Designing a helical minibinder against a Bacillus TetR-family protein

The target is a Bacillus protein containing a Firmicutes-type TetR transcriptional regulator C-terminal domain: MVHRTTFYKHFEDKDALLAFGFEKYQEEASTIPLLDRLSKPFQVMEQFLHQKEISEIFESQIDDEQFSKFVHSHTREMKKQENQELNRICKSHTLPDELIIEFYSGVITTLSAWWFQKKKSVSAEEMDRYFQQMID

The starting binder has 76 residues: SSSEERKEVMELASIIKAIAYMFIFMNGDSKDNKKLIKLLEKVEKIADKGEDNLTDEEVDELWDLLGEIAEILKKQ

A model of the two together, with the target as the first chain:
């Protein structure tokens, strides 16, 4: 009881700890140019989670709903910043901003799930090539 | 400590370990990183014994280690 408090005085629960980790990932990712973050999401993610052990721990501890919320939150934040890729998609297709956010985020989560199912057998660069073809 | 508590502390240890290694990798050589590495080594040594093989004292030590790591991470 007393010893559990030494941890829980910092984090209310497991979800708070995970949210903290995702927040710190977003802060560090902001040092990468916005165009690269938007156009090469898999290579950017690999830059911060390239250790196989680290990647496997995050994948084993996060469910699909938490991952989807993370991707949506990250995409919405990038949309608030002016960006050429999301603005291009919006203007090119005359679609609502919310639909573009859902589409962009959905492609990333779909490709991430497929990549994991394939045991990450292709490179992050190849995943970004697939991503670019899908959002084209 | 109960079986639920052991599962709880082991799960949190896995998550915080991943976050701490991410910090260490990104921030390079620093005084806080050296402290994190030492704390993580202690966590791994206890956690490698397996959830079912921990003594009550080892569970308490894990909680304290996680608290120390959490404090360092939140100062970053």
């Amino acid at each position: 009881m007393v010893h559990r408090t030494t941890f829980y005085k910092h984090f209310e629960d497991k979800d708070a700890l995970l949210a903290f980790g995702f927040e710190k990932y977003q802060e560090e990712a902001s040092t990468i140019p916005l165009l690269d973050r938007l156009s090469k999401p898999f290579q950017v993610m690999e830059q911060f989670l390239h250790q196989k052990e680290i990647s496997e721990i995050f994948e084993s501890q996060i469910d699909d709903e938490q991952f989807s919320k993370f991707v949506h939150s990250h995409t919405r934040e990038m949309k608030k910043q002016e960006n050429q890729e999301l603005n291009r998609i919006c203007k090119s297709h005359t679609l609502p901003d919310e639909l573009i956010i859902e589409f962009y985020s959905g492609v990333i989560t779909t490709l991430s799930a497929w990549w994991f199912q394939k045991k990450k057998s292709v490179s992050a660069e190849e995943m970004d090539r697939y991503f670019q073809q899908m959002i084209d | 400590s109960s079986s639920e508590e052991r599962k709880e502390v082991m799960e949190l240890a896995s998550i915080i370990k991943a976050i701490a290694y991410m910090f260490i990798f990104m921030n390079g050589d620093s005084k806080d990183n050296k402290k994190l590495i030492k704390l993580l080594e202690k966590v791994e040594k206890i956690a490698d014994k397996g959830e079912d093989n921990l003594t009550d004292e080892e569970v308490d030590e894990l909680w304290d280690l996680l608290g120390e790591i959490a404090e360092i991470l939140k100062k970053q």

The site is mostly helical. Binder helix 1 lies along a largely hydrophobic stretch of the target that includes F7, L17, L18, F20, Y25, F48 and I54, with charged and polar residues such as K14, E28 and H50 around it. Binder helix 3 meets the target's N-terminal region, from H3 to F11, and also reaches its F20.

All structures and binding effects described here are computed predictions, and none has been measured. Each round mutates the template, meaning the best binder so far, and compares the result with it.

1. G67H adds a side chain in helix 3, where the glycine makes a backbone hydrogen bond to target H10. Predicted binding strength for the variant seems level with the template, which stays unchanged. The histidine rests against target T6 and H10 and hydrogen-bonds to the latter. Small contacts disappear elsewhere, perhaps cancelling the benefit.

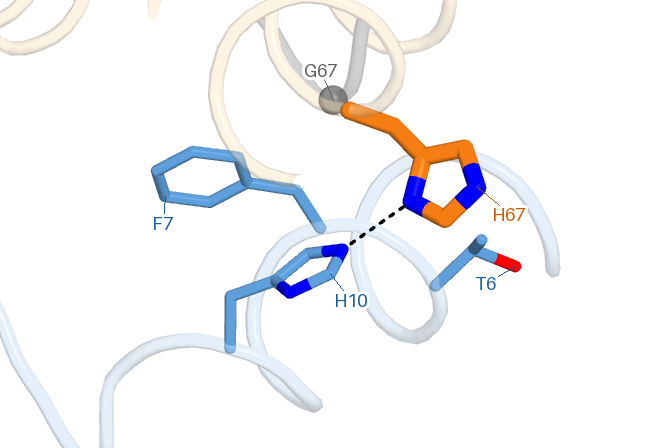
G67H with target T6, F7 and H10, showing the old side chain in gray, the new one in orange and target residues in blue. These views use one predicted model apiece and draw its polar contacts as dashes; the discussion ignores those that don't recur across predictions.

2. E11K, K17E, E71K and K74E reverse four charges. Binder E11 forms a salt bridge with target K14, binder K17 grazes target E53 and I57, and binder E71 and K74 lie against target H10, with K74 also reaching target F11 and F20. As far as predicted binding goes, the set is neutral and is not kept. Binder K11 now faces a like charge, E17 has no stable partner, and K71 and E74 still meet target H10. These charges may matter little, or their effects may offset one another.

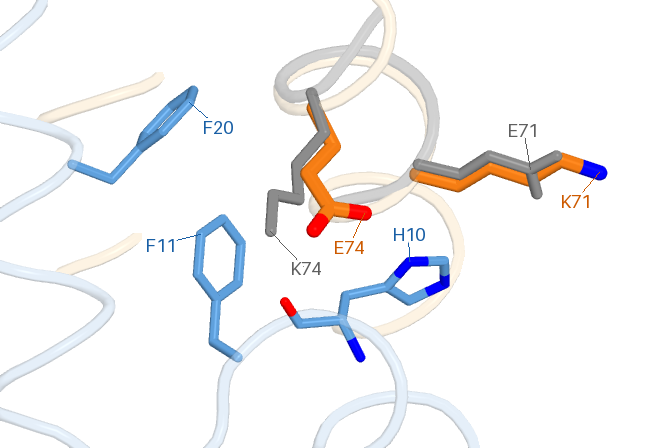
K74E and E71K with target H10, F11 and F20.

3. F25E replaces a helix 1 phenylalanine that leans on target H50. Against the template, F25E likely wins on predicted binding, and it is carried forward. The glutamate hydrogen-bonds to that histidine. This polar loop of the target probably suits a hydrogen-bonding partner better than an aromatic ring.

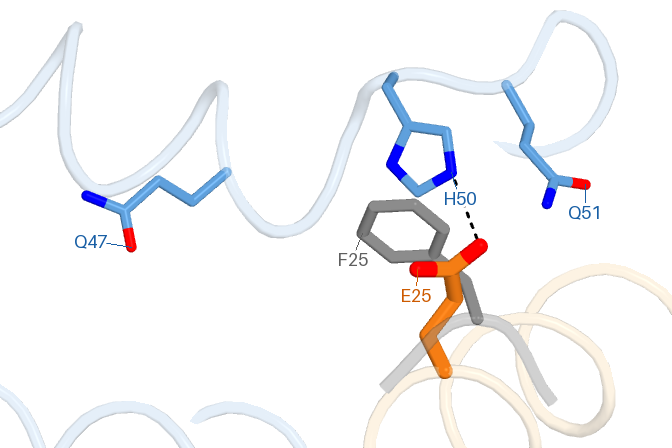
F25E with target Q47, H50 and Q51.

4. D60Y changes a helix 3 aspartate that sits against target H3. The mutation is predicted to be binding-neutral and is set aside. Tyrosine touches the same histidine, suggesting that the negative charge is dispensable and the ring adds little.

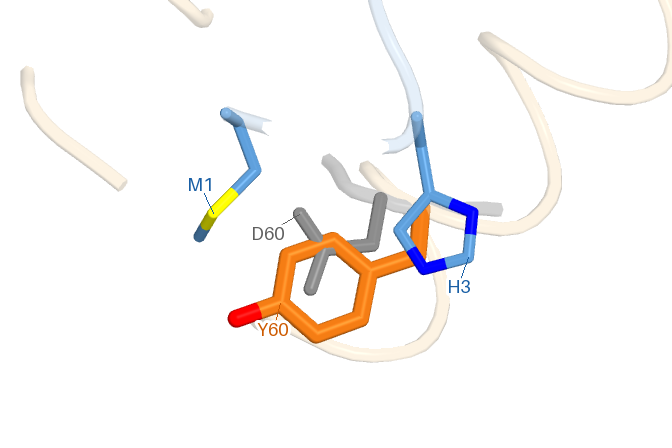
D60Y with target M1 and H3.

5. I16S, I19Y, L66F and A70K alter the hydrophobic face. Binder I16 touches target F7 and L17, while binder I19 touches target L17, F20 and G21. Binder L66 meets target F7, and binder A70 meets target H10 and F11. Predicted binding strength seems far lower than for the template, so the set is dropped. The variant has no reliably modelled complex. Lost hydrophobic contact and crowding are both plausible, but no single mutation can be blamed.

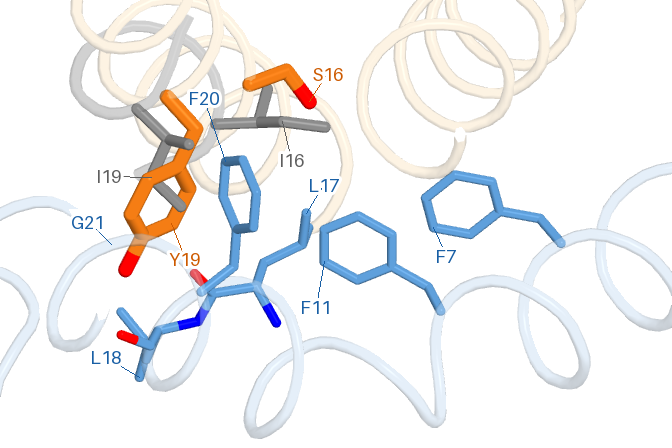
I19Y and I16S with target F7, F11, L17, L18, F20 and G21.

6. A18S, I19F, M26L and E71P come together. Binder A18 contacts target E53 and I54, binder I19 covers target L17, F20 and G21, binder M26 reaches target E28 and F48, and binder E71 touches target T6 and H10. For predicted binding the combination is neutral, and the template stands. The phenylalanine shifts toward target L18, F22 and I57 while staying over target G21. The serine meets target I57, the leucine target A29 and the proline target H10. The interface seems to trade old contacts for comparable ones.

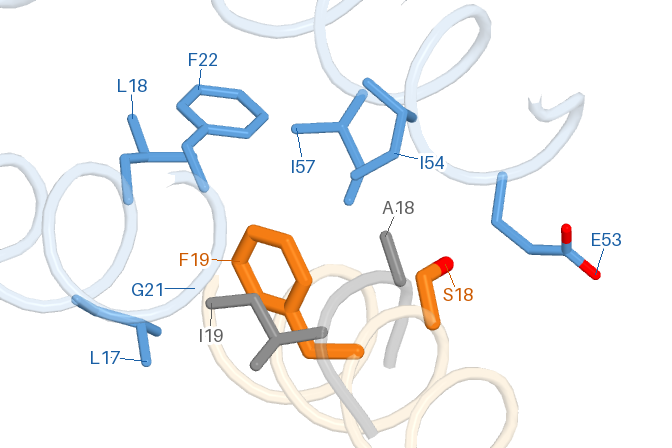
I19F and A18S with target L17, L18, G21, F22, E53, I54 and I57.

7. E11K, L12F, L66I and L73I change the partner of target K14 in a salt bridge, along with three leucines. Binder L12 touches target F7 and K14, binder L66 target F7, and binder L73 target F20. Against the template, this set likely loses on predicted binding and is discarded. The lysine turns to target Q61, the phenylalanine adds contact with target D13, and both isoleucines keep their partners. Binder I16 loses target F7, so disturbed packing around that ring is a possible cause. E11K was tolerated in round 2, though in different company.

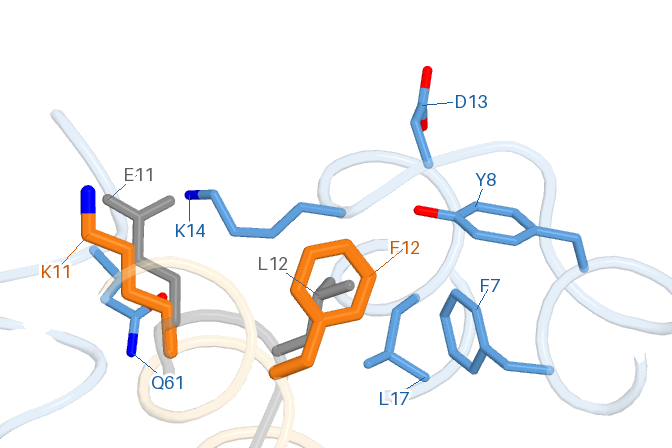
L12F and E11K with target F7, Y8, D13, K14, L17 and Q61.

8. E5I, I16R, A70V and K74D span both contacting helices. Binder E5 only brushes target R4, and binder I16 lies on target F7 and L17. Binder A70 and K74 share target H10 and F11, with K74 extending to target F20. The set is a large predicted loss for binding and is not kept. No dependable bound structure emerges. As in round 5, position 16 turns polar and position 70 grows, which casts suspicion on both without isolating either.

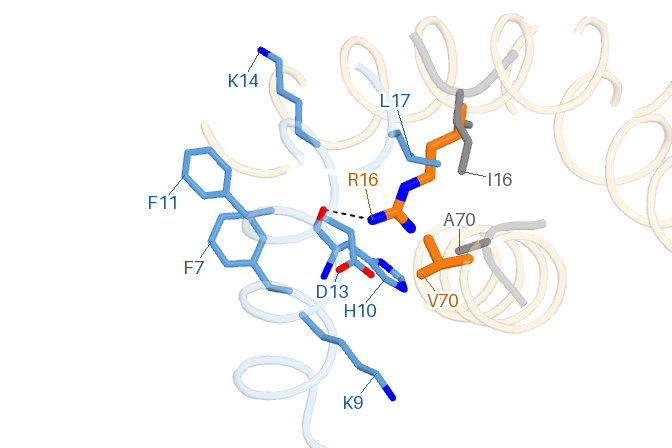
I16R and A70V with target F7, K9, H10, F11, D13, K14 and L17.

9. L73I, now alone, reshapes the binder leucine resting on target F20. Modelled binding strength seems level with the template, which is retained. Isoleucine keeps that contact and also reaches target F11. This tolerance suggests that the loss in round 7 came from the other mutations or from their combination.

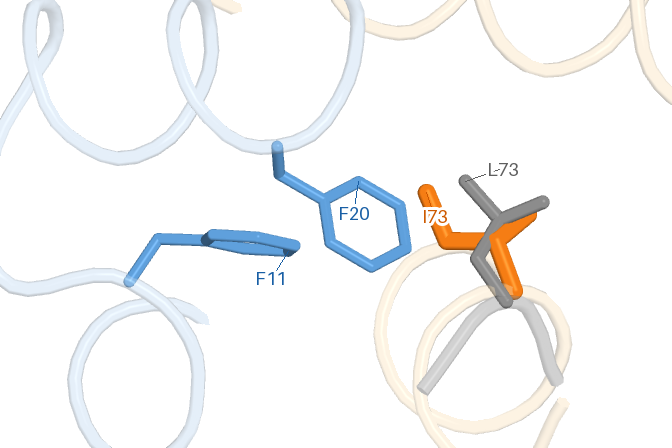
L73I with target F11 and F20.

10. E5D shortens a glutamate that has only slight contact with target R4. As far as binding the target goes, E5D is computed to be neutral, and it is left out. The aspartate forms a salt bridge with that arginine, but an ion pair at the edge of an interface competes with water and may be worth little.

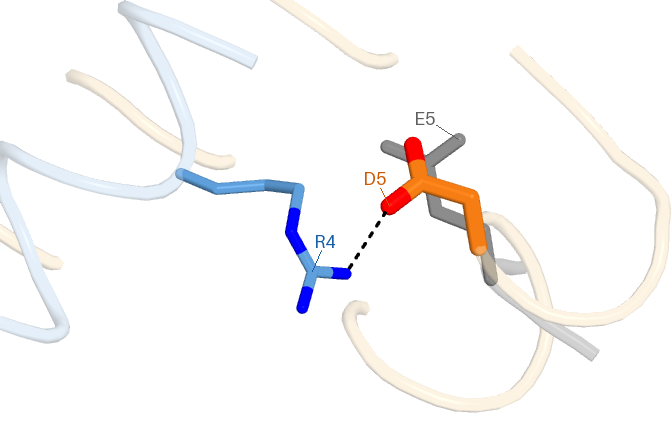
E5D with target R4.

11. I19M puts a flexible side chain where isoleucine covers target L17, F20 and G21. Against the template, it likely ties on predicted binding and is not adopted. Methionine covers the same residues. Together with round 6, this suggests that the position accepts several hydrophobic shapes.

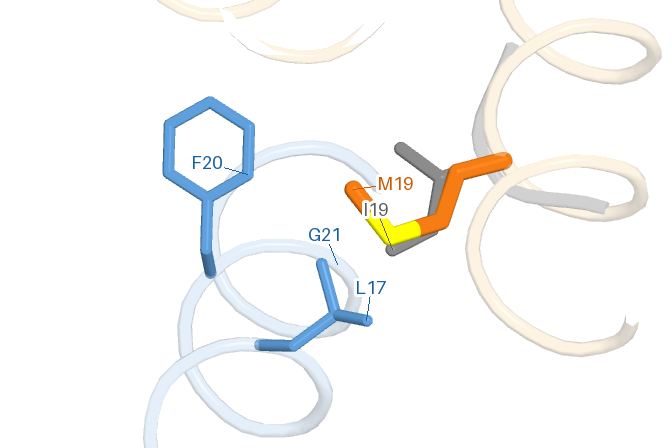
I19M with target L17, F20 and G21.

12. E11Q, L12N, I15L and M22Q all fall in helix 1. Binder E11 pairs with target K14, and binder L12 touches target F7 and K14. Binder I15 spans target K14, L17, L18, I57 and Q61, while binder M22 lies on target K24 and Y25. The set is a predicted loss for binding, so the template stays. Binder Q11 moves to target Q61, which binder L15 no longer reaches. The asparagine hydrogen-bonds to target Y8, and binder Q22 to target E28 and the backbone of target K24. These bonds may not repay the lost salt bridge and hydrophobic packing.

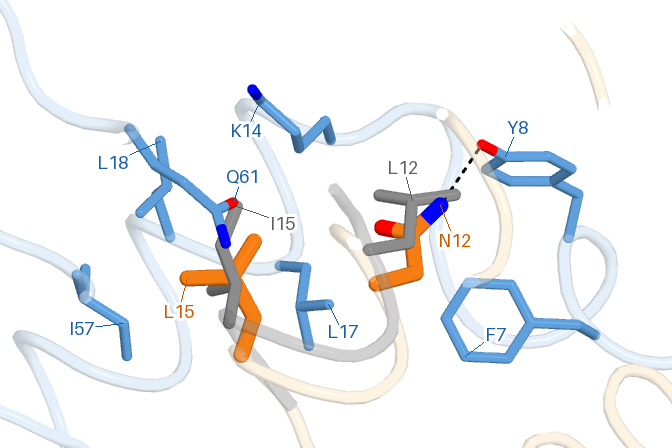
I15L and L12N with target F7, Y8, K14, L17, L18, I57 and Q61.

13. F23L replaces a binder phenylalanine that has no consistent target contact in the current template. Predicted binding strength for the variant seems higher, and it becomes the template. Leucine settles against target K24, and binder E8 and L12 regain contact with target Y8. The smaller side chain may fit better along the lysine's hydrocarbon stem.

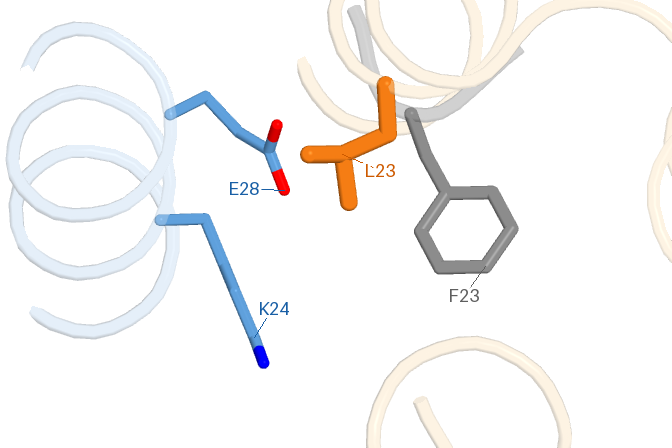
F23L with target K24 and E28.

14. E8D, S14I, M22F and G67H are made together. Binder E8 forms a salt bridge with target R4 and a hydrogen bond with target Y8, and binder M22 touches target K24, Y25 and I54. Binder S14 grazes target I57, as binder G67 does target T6, F7 and H10. For predicted binding the set is beneficial, and all four are carried forward. The phenylalanine keeps methionine's partners, adds target E28 and F48, and gains a backbone hydrogen bond with target Q51. The isoleucine meets target E56, the histidine hydrogen-bonds to target H10 and the backbone of target T6, and the aspartate only skims target Y8. Fuller packing at position 22 is an appealing explanation, especially as G67H alone was neutral earlier, but the credit belongs to the group.

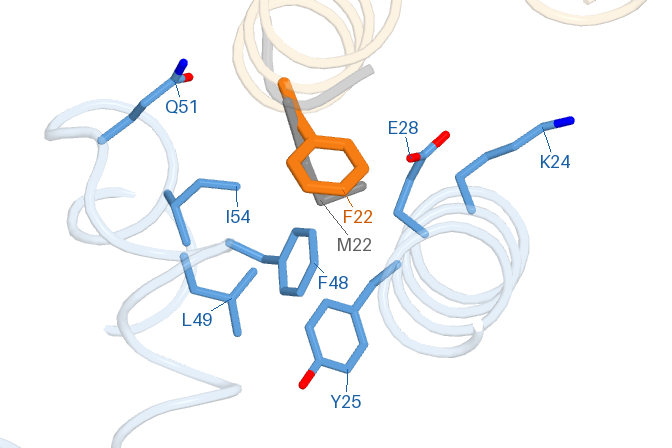
M22F with target K24, Y25, E28, F48, L49, Q51 and I54.

15. E25P replaces the binder glutamate, which by now hydrogen-bonds to target H50 and Q51. Against the template, E25P likely loses on predicted binding and is dropped. Proline makes only glancing contact with target Q51. It cannot form those side-chain bonds and may also strain the helix, consistent with the preference for a polar partner inferred in round 3.

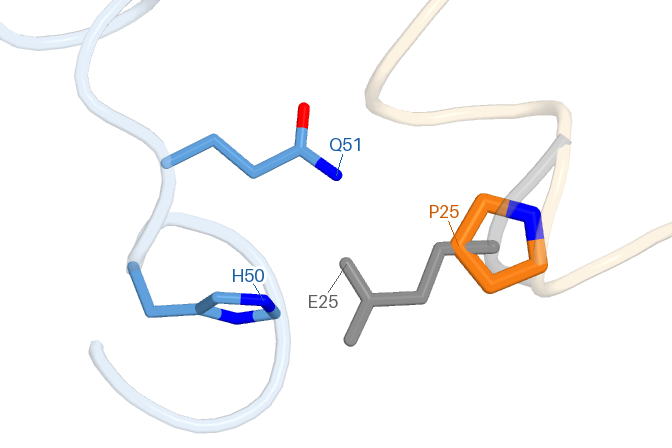
E25P with target H50 and Q51.

16. L73F enlarges the binder leucine beside target F20. It is binding-neutral in the prediction, and the leucine stays. Like isoleucine, phenylalanine touches both target F11 and F20, so extra hydrophobic contact here appears to bring no net reward.

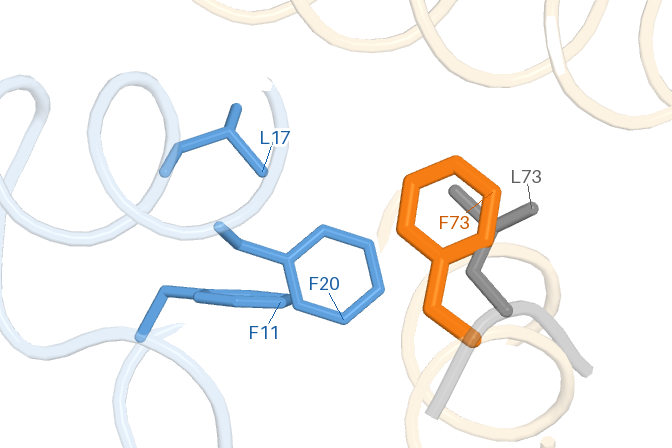
L73F with target F11, L17 and F20.

17. I15M changes the binder isoleucine nestled among target K14, L17, L18 and Q61. Predicted binding strength seems lower than for the template, which is kept. Methionine reaches target I57 but gives up target Q61, as leucine did in round 12, and binder E11 and I14 also lose contacts. The compact, branched isoleucine probably seats this part of the helix better.

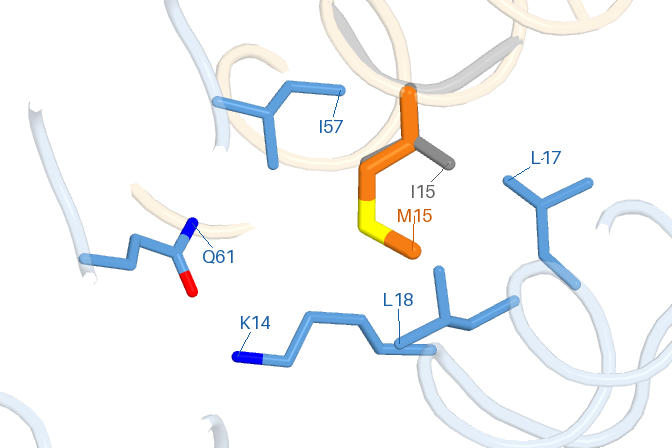
I15M with target K14, L17, L18, I57 and Q61.

18. D60R reverses the charge of the binder aspartate next to target H3. For predicted binding it is strongly detrimental, and it is not kept. Arginine still touches that histidine, while several helix 1 contacts rearrange. Since tyrosine was tolerated on an earlier template, the likelier problem is added positive charge near the target's N-terminus and R4. The contacts alone do not explain so large a drop.

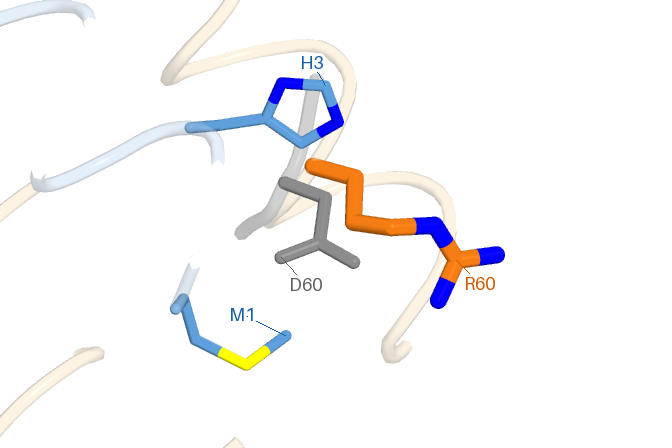
D60R with target M1 and H3.

The best design is the template from round 14, carrying E8D, S14I, M22F, F23L, F25E and G67H. It has a confidently modelled interface and is predicted to bind far better than the starting binder.

Its sequence is: SSSEERKDVMELAIIIKAIAYFLIEMNGDSKDNKKLIKLLEKVEKIADKGEDNLTDEEVDELWDLLHEIAEILKKQ

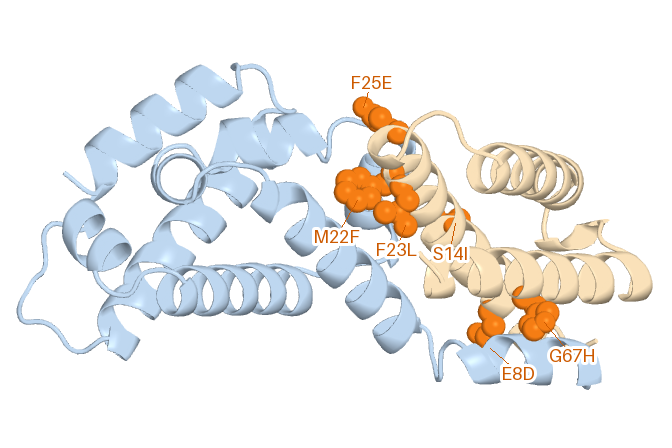
The final complex, with the target in pale blue, the binder in pale orange and side chains that differ from the start as orange spheres.

The predictions favor a hydrophobic face on helix 1, with binder L12, I15, I16 and I19 covering the target surface from F7 to G21. Isoleucine is preferred at position 15, whereas position 19 also accepts methionine. Farther along, they favor leucine at binder position 23 against target K24, and glutamate at 25 to hydrogen-bond with the target's H50 and Q51. Binder F22, reaching target Y25, F48 and I54, is supported as part of a group of mutations.

On helix 3, binder W63, L66 and A70 gather around target F7, although none was tested alone. Position 73 appears equally content with leucine, isoleucine or phenylalanine. Extra peripheral contacts, such as a salt bridge from binder position 5, bring little predicted benefit.

The predictions argue against arginine at binder position 60, proline at 25 and methionine at 15. They also disfavor combinations that replace L12, or that pair a polar residue at 16 with a larger one at 70.